# Side-chain changes in a nanobody designed against L-2-amino-thiazoline-4-carboxylic acid hydrolase

The starting design is a 125-residue nanobody (VHH) that sets all three binding loops, CDR1 to CDR3, against a mostly helical site on L-2-amino-thiazoline-4-carboxylic acid hydrolase from Spirochaetota. All structures are modelled, and all effects on binding are predicted by scoring those models, not measured.

Target sequence: MLSEADKRTIVQKLELIDYLYQRHGQAILDDVGRLESGRMHAIWVDIKSGANGPEDLLNVLWRDMGGEMGMAWTERRDEAGWLRLRCTSCPFADLARAHGYAAAGYALFCAGDHGIVSGFNPELEFSRSTTLMAGDDCCDHAYRLRGG

Starting design: QVQLVESGGGSVQAGGSLRLSCAASGSISRIGRVGWFRQAPGKEREGVAALTARDGSTYYADSVKGRFTVSLDNAKNTVYLQMNSLKPEDTALYYCAAEGLSPGAAGLFGLKDYWGQGTQVTVSA

In silico complex, binder last:
Amino acid sequence: MLSEADKRTIVQKLELIDYLYQRHGQAILDDVGRLESGRMHAIWVDIKSGANGPEDLLNVLWRDMGGEMGMAWTERRDEAGWLRLRCTSCPFADLARAHGYAAAGYALFCAGDHGIVSGFNPELEFSRSTTLMAGDDCCDHAYRLRGG
Amino acid sequence: QVQLVESGGGSVQAGGSLRLSCAASGSISRIGRVGWFRQAPGKEREGVAALTARDGSTYYADSVKGRFTVSLDNAKNTVYLQMNSLKPEDTALYYCAAEGLSPGAAGLFGLKDYWGQGTQVTVSA
Repeated sequence: MLSEADKRTIVQKLELIDYLYQRHGQAILDDVGRLESGRMHAIWVDIKSGANGPEDLLNVLWRDMGGEMGMAWTERRDEAGWLRLRCTSCPFADLARAHGYAAAGYALFCAGDHGIVSGFNPELEFSRSTTLMAGDDCCDHAYRLRGG
Repeated sequence: QVQLVESGGGSVQAGGSLRLSCAASGSISRIGRVGWFRQAPGKEREGVAALTARDGSTYYADSVKGRFTVSLDNAKNTVYLQMNSLKPEDTALYYCAAEGLSPGAAGLFGLKDYWGQGTQVTVSA
């Protein structure tokens, strides 16, 4: 769960990003997203869990980290080899949306998921078409080994 | 959360060997780098050896290169520091440390340092 100190810091970052976004447009959000995705990539290249496959990513990113943050999701595995999640609770989305900073929140938090996956295993495919941050009913993260 | 507990410290004559252990518990899968630091009385803490979990690459301080070996036993969640050809100047409090993922305000998934309490190594002339 986010501490109160963490929440204050996050809101300050979102406020700054949103201020720049309102004045300078989408390019700000694109830059923030690229920066965060690059940062996540650089961090996650050092992480090892099993063979660094989809199930291993589920264990580290969701069961360990997501569990600590209080995220809620369900899992299913389809015949095409996709591990599919339906995430219905995200403290970052709750916080950003409560302050009206969803667009900044996506750039700061959700864009980084691409970097996480690429750093953890470049052979993983990542798909997502909905997010709680954008106001959808869920985040529909999906992972698969390439060619899988 | 990650917890680190060191063991294996003690007293040894110059030229001897010791093997330090660092047992890791909790959310071990989030750890990307692990290593050993030491601090002698009146000196600043210095990095001694490190190992990257992903590819097993290692780093050693020049003062211990060729004498110390860091290794990881994944099955036991334990990091070792094998110390050979010990010298009196190796006398110090040795700490296990790990760098890993941490959710929080410093970044969605920033890095955090996790520290053990330390184990004493004393090398007699």

Numbering is sequential along each chain and follows no antibody scheme. In CDR1, binder Arg30 forms salt bridges with target Asp64 and Glu68. In CDR2, binder Arg54 hydrogen-bonds to the target backbone at Val45, Ile47, Gly119 and Phe120. CDR3 covers a hydrophobic surface, with binder Leu101 against target Ile43, Trp44, Ile47 and Met65, and binder Phe109 against target Met40, Leu61, Met65 and Ile116.

Each candidate is made from, and compared with, the best design so far, called the parent.

## 1. p.Ser29Lys/p.Gly32Ala/p.Leu108Lys

The candidate p.Ser29Lys/p.Gly32Ala/p.Leu108Lys scores above the starting design and becomes the parent. In CDR1, Ser29 only grazes the target, whereas Lys29 lies along target Asp64, Met65 and Glu68 and forms a salt bridge with the last. Binder position 32 stays marginal. In CDR3, Lys108 keeps the leucine's contacts with target Phe92 and Phe109 and adds a salt bridge to target Asp113.

Binder Arg30 gives up target Glu68 for Ile47, Ser49 and Val60, while binder Ser27 and Thr52 lose their respective contacts with target Asp64 and Asp46. Lysine plausibly suits surfaces where acids border nonpolar residues, although no single change can be credited.

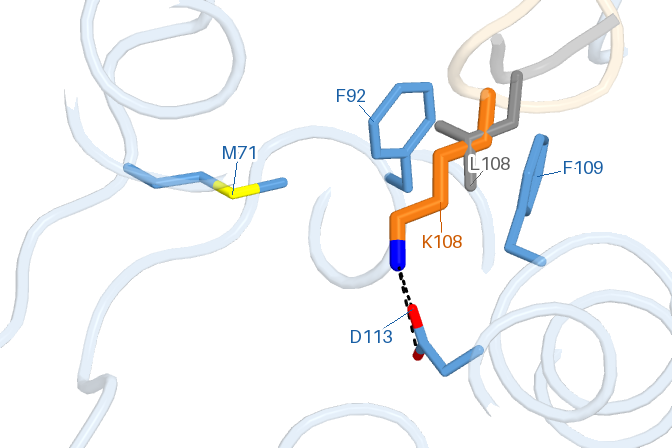
Binder p.Leu108Lys is shown with the old side chain in gray, the new one in orange, and target Met71, Phe92, Phe109 and Asp113 in blue. The close-ups each come from a single predicted structure, whose polar contacts are dashed; some don't hold up in repeat predictions, and the text doesn't count them.

## 2. p.Arg30Lys

With p.Arg30Lys, the design ranks lower, and the parent is kept. The CDR1 arginine rests on target Ile47 and Val60, hydrogen-bonds to Ser49 and pairs with Asp64. Lysine instead lies against target Asp64 and Met65 and pairs with Glu68, and binder Phe109 loses contact with target Met69 and Met71. Positive charge alone appears insufficient, perhaps because arginine's broad guanidinium group can link the target's loop and helix.

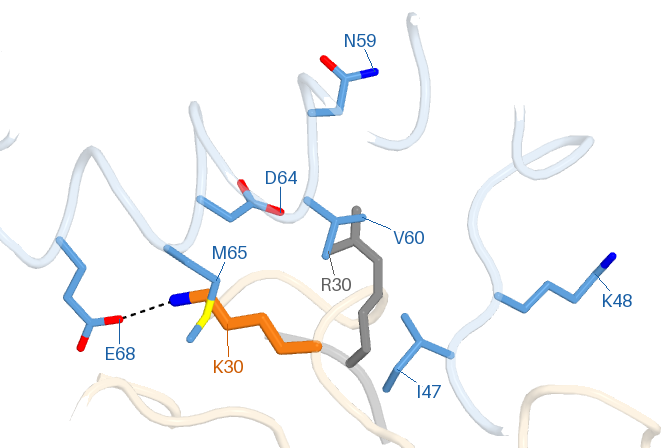
Binder p.Arg30Lys is shown among target residues including Ile47, Val60, Asp64 and Glu68.

## 3. p.Arg54Trp

The change p.Arg54Trp is predicted to be severely damaging and is dropped. In the parent, this CDR2 arginine hydrogen-bonds to the target backbone at Trp44, Val45, Ile47 and Phe120. The tryptophan variant cannot be placed reliably on the target, so its contacts are unknown. A rigid indole with a single donor is probably a poor substitute for a flexible side chain with several.

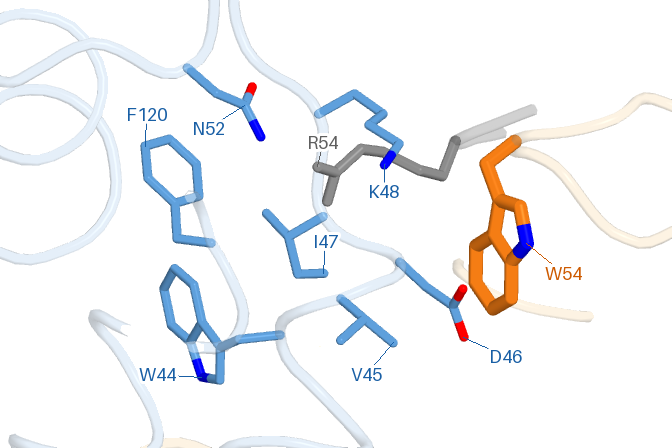
Binder p.Arg54Trp appears with target Trp44 to Lys48, Asn52 and Phe120.

## 4. p.Arg54Gly

At the same position, p.Arg54Gly scores far below the parent, which stands. Glycine makes a backbone-to-backbone hydrogen bond with target Asp46, but the arginine's bonds disappear, as does its packing against target Val45, Asp46 and Lys48. Since both a bulky ring and an absent side chain fare badly, the likely requirement is arginine's combination of reach and hydrogen-bond donors.

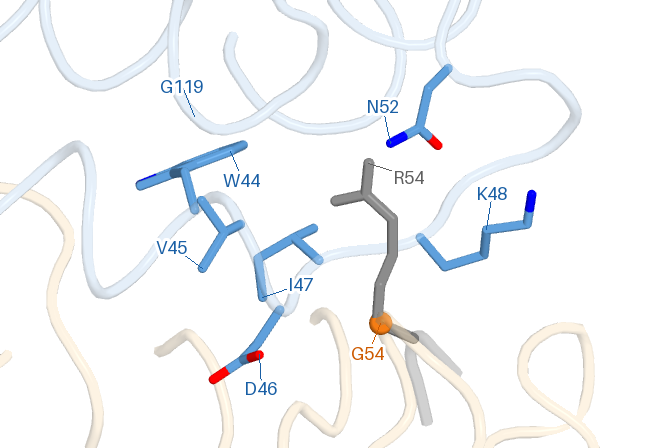
Binder p.Arg54Gly is drawn beside target Trp44 to Lys48, Asn52 and Gly119.

## 5. p.Ser102Gly/p.Leu111Val

The CDR3 pair p.Ser102Gly/p.Leu111Val is markedly inferior by the score and is discarded. Binder position 102 still only brushes target Met65, and Val111 meets target Ile43 as the leucine does. Elsewhere, binder Leu101 gains contact with target Ile43, but binder Arg30 loses its bond to target Ser49 and binder Pro103 leaves target Met65. These modest shifts do not readily explain so large a drop. Glycine may loosen the loop, or the branched valine may distort it.

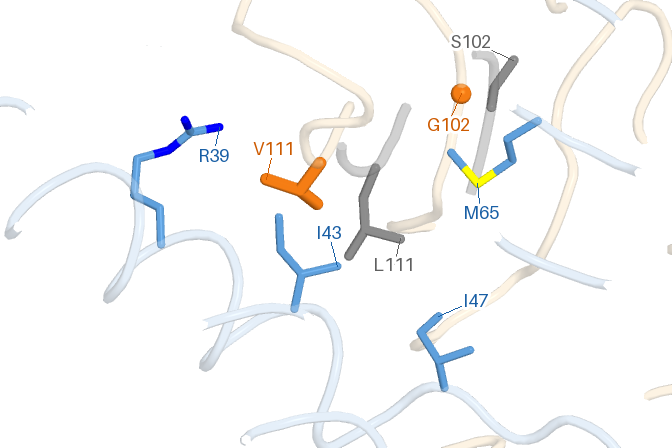
Binder p.Ser102Gly/p.Leu111Val is shown with target Arg39, Ile43, Ile47 and Met65.

## 6. p.Pro103Leu

The change p.Pro103Leu is predicted to be advantageous and is carried forward. This CDR3 proline contacts target Met65, Glu68 and Met69, and leucine keeps Glu68 and Met69. Further along the loop, the backbone of binder Ala106 now hydrogen-bonds to target Asp6, and binder Lys108 gains a salt bridge with target Glu36 and a bond to the backbone of target Leu108. Binder Phe109 loses target Met71. Releasing proline's backbone constraint may let CDR3 settle more favorably.

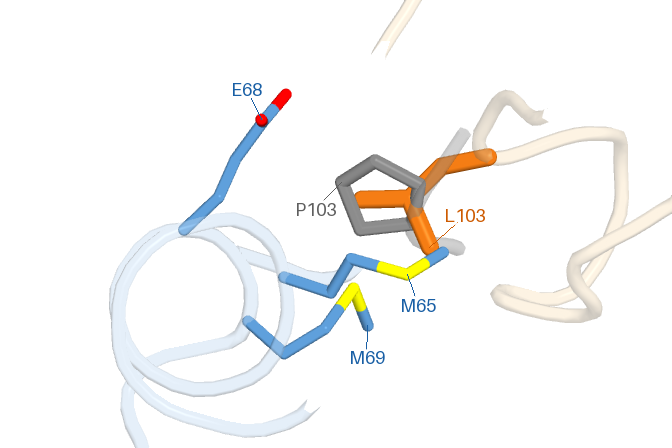
Binder p.Pro103Leu appears beside target Met65, Glu68 and Met69.

## 7. p.Ala53Pro

The candidate p.Ala53Pro ranks lower than its parent and is set aside. Either residue at this CDR2 position makes only glancing contact with target Lys48, so the contacts offer no explanation. Proline might restrict the backbone that positions the adjacent binder Arg54.

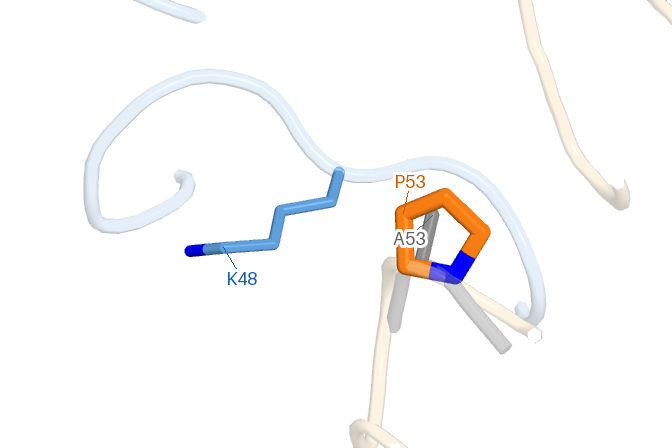
Binder p.Ala53Pro is drawn with target Lys48.

## 8. p.Glu99Gln

Introducing p.Glu99Gln gives a design that scores below the parent and is not retained. Neither side chain at this CDR3 position contacts the target consistently, though binder Lys29 loses its packing against target Asp64. The cost is presumably indirect, perhaps reflecting a role for the glutamate in organizing the binder's own loops.

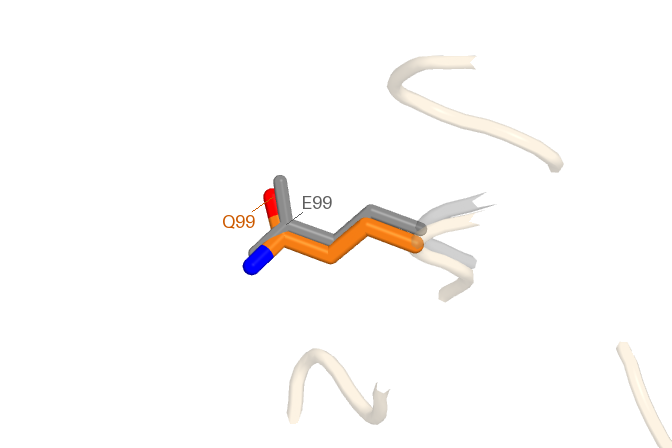
Binder p.Glu99Gln is shown with no target residue near enough to draw.

## 9. p.Ser102Arg/p.Gly110Glu

The combination p.Ser102Arg/p.Gly110Glu is superior by the score, and both changes enter the parent. These CDR3 positions remain peripheral, with Arg102 just reaching target Met65 and Glu110 just reaching target Ile43, like the residues they replace. No new contact appears, and binder Lys29 ceases to lie against target Asp64. The contacts leave the gain unexplained, although an effect on loop conformation is possible.

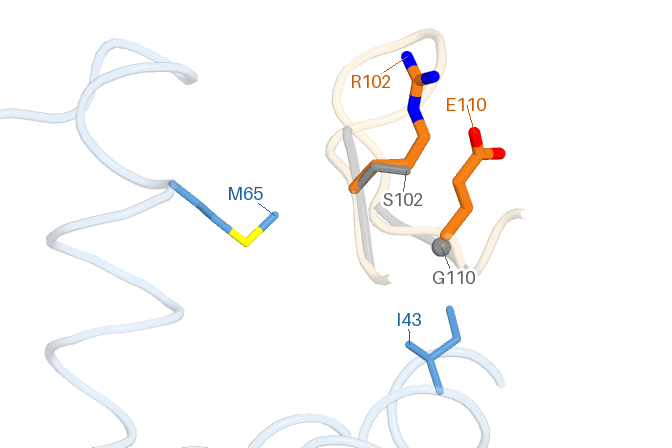
Binder p.Ser102Arg/p.Gly110Glu appears with target Ile43 and Met65.

## 10. p.Ala105Asp

The change p.Ala105Asp is predicted to be tolerated, scoring about level with the parent, which is kept. In CDR3, Ala105 lightly touches target Asp6, and aspartate brings a like charge close to that residue. The absence of a clear penalty suggests that solvent or local movement softens the repulsion.

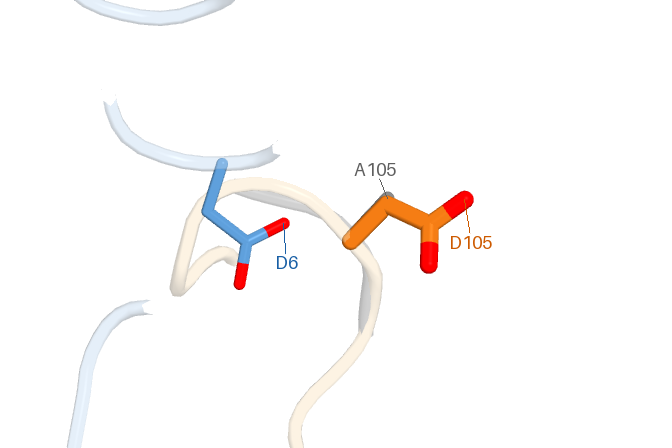
Binder p.Ala105Asp is shown next to target Asp6.

## 11. p.Arg54Gly

Applied to the current parent, p.Arg54Gly ranks lower and is not adopted. Binder Arg54 here bonds to the target backbone at Trp44, Val45, Ile47, Gly119 and Phe120, whereas glycine merely skims target Val45, Asp46 and Lys48. Binder Glu99 also comes near the like charge of target Asp46. The penalty is milder than in candidate 4, but the intervening changes do not appear to make the arginine dispensable.

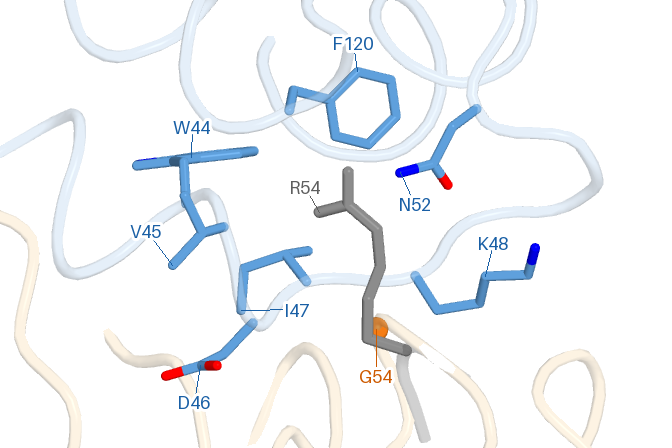
Binder p.Arg54Gly is drawn with target Trp44 to Lys48, Asn52 and Phe120.

## 12. p.Arg54Lys/p.Leu103Pro

By the score, p.Arg54Lys/p.Leu103Pro is inferior, leaving the parent in place. Binder Lys54 rests against target Asp46 but keeps a backbone hydrogen bond only to target Val45, consistent with an amine spanning fewer acceptors than a guanidinium. Binder Pro103 contacts target Met65 and Met69 in place of Glu68 and Met69. Because the proline also reverses the favorable change of candidate 6, the loss cannot be assigned to lysine alone.

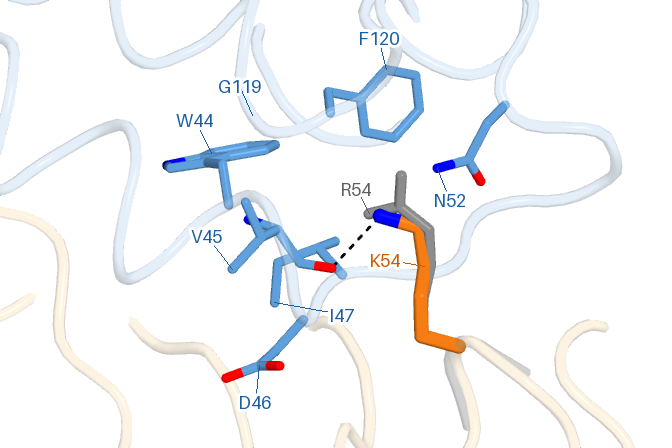
Binder p.Arg54Lys appears among target Trp44 to Ile47, Asn52, Gly119 and Phe120.

## 13. p.Lys29Ser/p.Ala53Thr/p.Arg54Gly

The triple change p.Lys29Ser/p.Ala53Thr/p.Arg54Gly scores far below the parent and is dropped. Binder Ser29 lies against target Ser49, giving up the lysine's contact with target Met65 and salt bridge with Glu68. In CDR2, Thr53 lacks even the alanine's faint contact with target Lys48, and Gly54 only grazes that residue. Binder Leu101 also loses target Met65. Removing polar anchors from CDR1 and CDR2 together may account for the size of the drop.

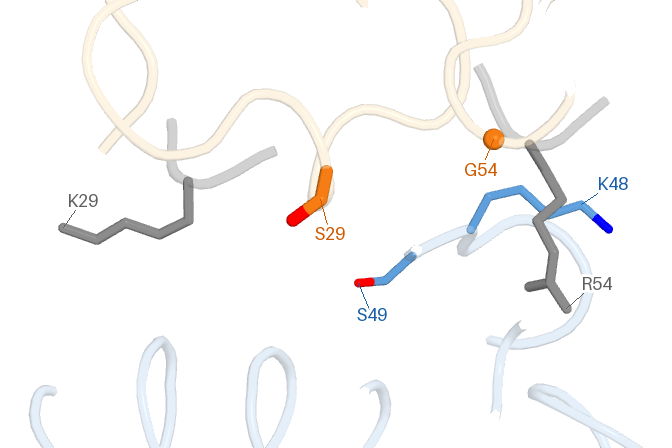
Binder p.Lys29Ser/p.Arg54Gly is shown near target Lys48 and Ser49, with the old binder superposed on the new pose.

## 14. p.Lys29Tyr/p.Ala105Tyr/p.Phe109Glu

Together, p.Lys29Tyr/p.Ala105Tyr/p.Phe109Glu are predicted to be highly damaging, and none is kept. In the parent, binder Phe109 nestles among target Met40, Trp44, Leu61, Met65, Met69 and Ile116. The candidate has no dependable modelled arrangement, so new contacts cannot be described. Burying a carboxylate in that hydrophobic pocket would probably be costly. However, binder Tyr29 also removes the charge that pairs with target Glu68, and binder Tyr105 adds bulk at a position near target Asp6.

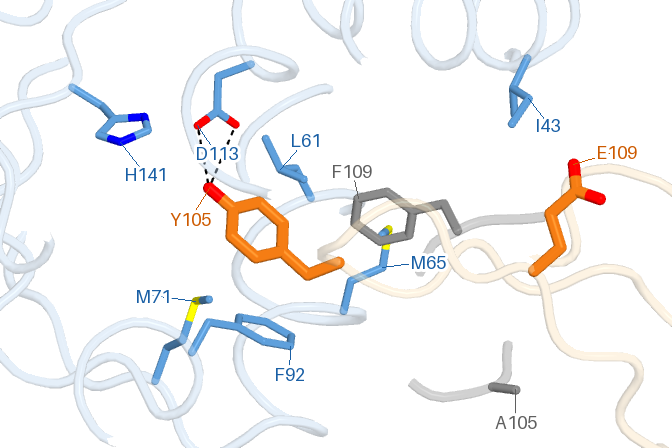
Binder p.Ala105Tyr/p.Phe109Glu is drawn with target residues including Ile43, Leu61, Met65, Met71 and Phe92.

## 15. p.Arg54Gly/p.Arg102Ser

The candidate p.Arg54Gly/p.Arg102Ser ranks much lower, and the parent is unchanged. Binder Gly54 again forfeits the arginine's bonds to the target backbone, while binder Ser102 brushes target Met65 as Arg102 does. Binder Leu103 gains target Met65, and binder Arg30 loses its bond to target Ser49. The drop exceeds that of p.Arg54Gly alone on the same parent, suggesting that binder Arg102 contributes despite its scant contact, at least when Arg54 is absent.

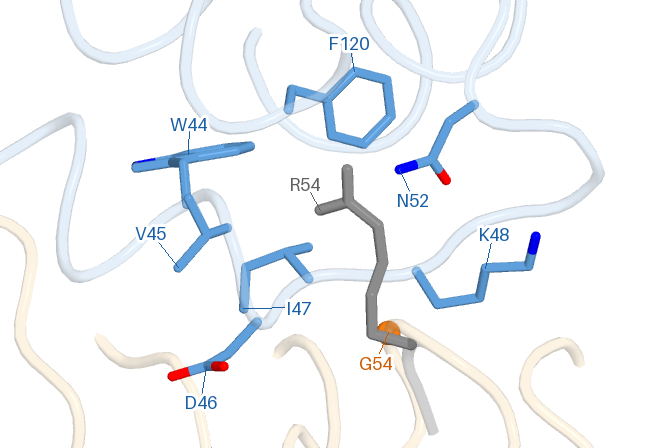
Binder p.Arg54Gly appears beside target Trp44 to Lys48, Asn52 and Phe120.

## 16. p.Ala32Gly/p.Arg33Lys

The CDR1 pair p.Ala32Gly/p.Arg33Lys scores below the parent and is not carried forward. In the parent, binder Ala32 sits against target Asp46, and binder Arg33 forms a salt bridge with it. Both replacements scarcely reach that aspartate. Binder Glu99 comes close to it instead, and binder Arg54 loses its bond to the backbone of target Ile47. The shorter side chains probably leave the acid less well compensated, though their separate effects are unresolved.

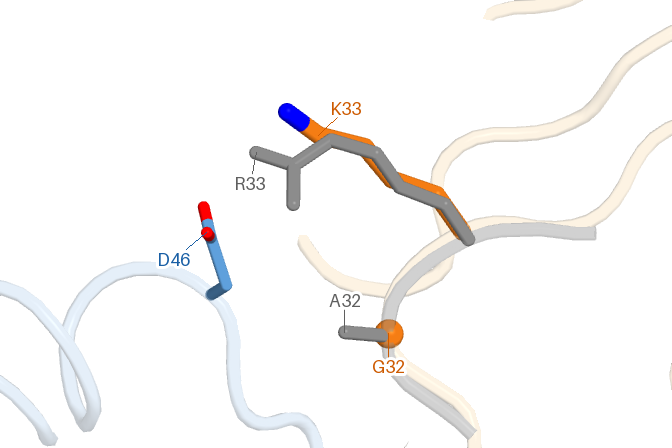
Binder p.Ala32Gly/p.Arg33Lys is shown with target Asp46.

## The final design and the target's preferences

Candidate 9 is the best design overall and ranks far higher than the start, with a confidently predicted interface. It carries p.Ser29Lys/p.Gly32Ala/p.Ser102Arg/p.Pro103Leu/p.Leu108Lys/p.Gly110Glu.

Final design: QVQLVESGGGSVQAGGSLRLSCAASGSIKRIARVGWFRQAPGKEREGVAALTARDGSTYYADSVKGRFTVSLDNAKNTVYLQMNSLKPEDTALYYCAAEGLRLGAAGKFELKDYWGQGTQVTVSA

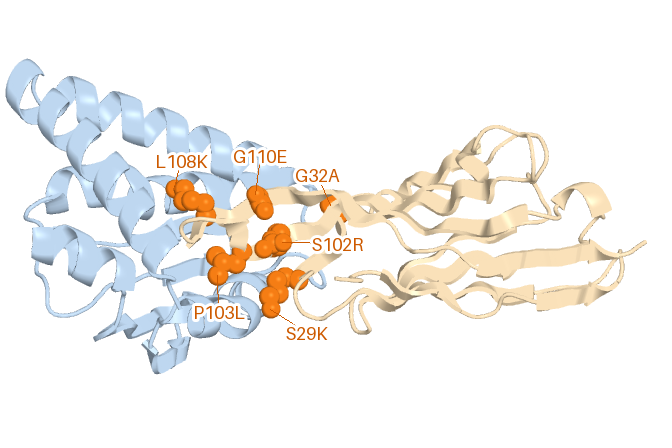
The whole final complex shows the target in pale blue, the binder in pale orange, and side chains that differ from the start as orange spheres.

The predictions favor a hydrophobic CDR3 surface flanked by long, positively charged side chains. The best-supported preference is arginine at binder position 54, donating hydrogen bonds to the target backbone where helices give way to loops. Arginine is also preferred to lysine at binder position 30, between target Ser49 and Asp64. With support only from combined changes, the models favor binder Lys29 near target Glu68, binder Ala32 and Arg33 against target Asp46, and binder Lys108 reaching past target Phe109 to Glu36.

On the nonpolar surface, the favored design places binder Phe109 in the methionine-rich pocket, with leucines at binder positions 101, 103 and 111 covering the target around Trp44, Met69 and Ile43, respectively. At the margin, binder Arg102 and Glu110 are favored as a pair, and binder position 105 tolerates aspartate.

The predictions argue against replacing binder Arg54, placing proline at binder position 53 or 103, or changing binder Glu99 to glutamine. Less directly, they disfavor an acid at binder position 109 and the pairing of binder Gly102 with Val111.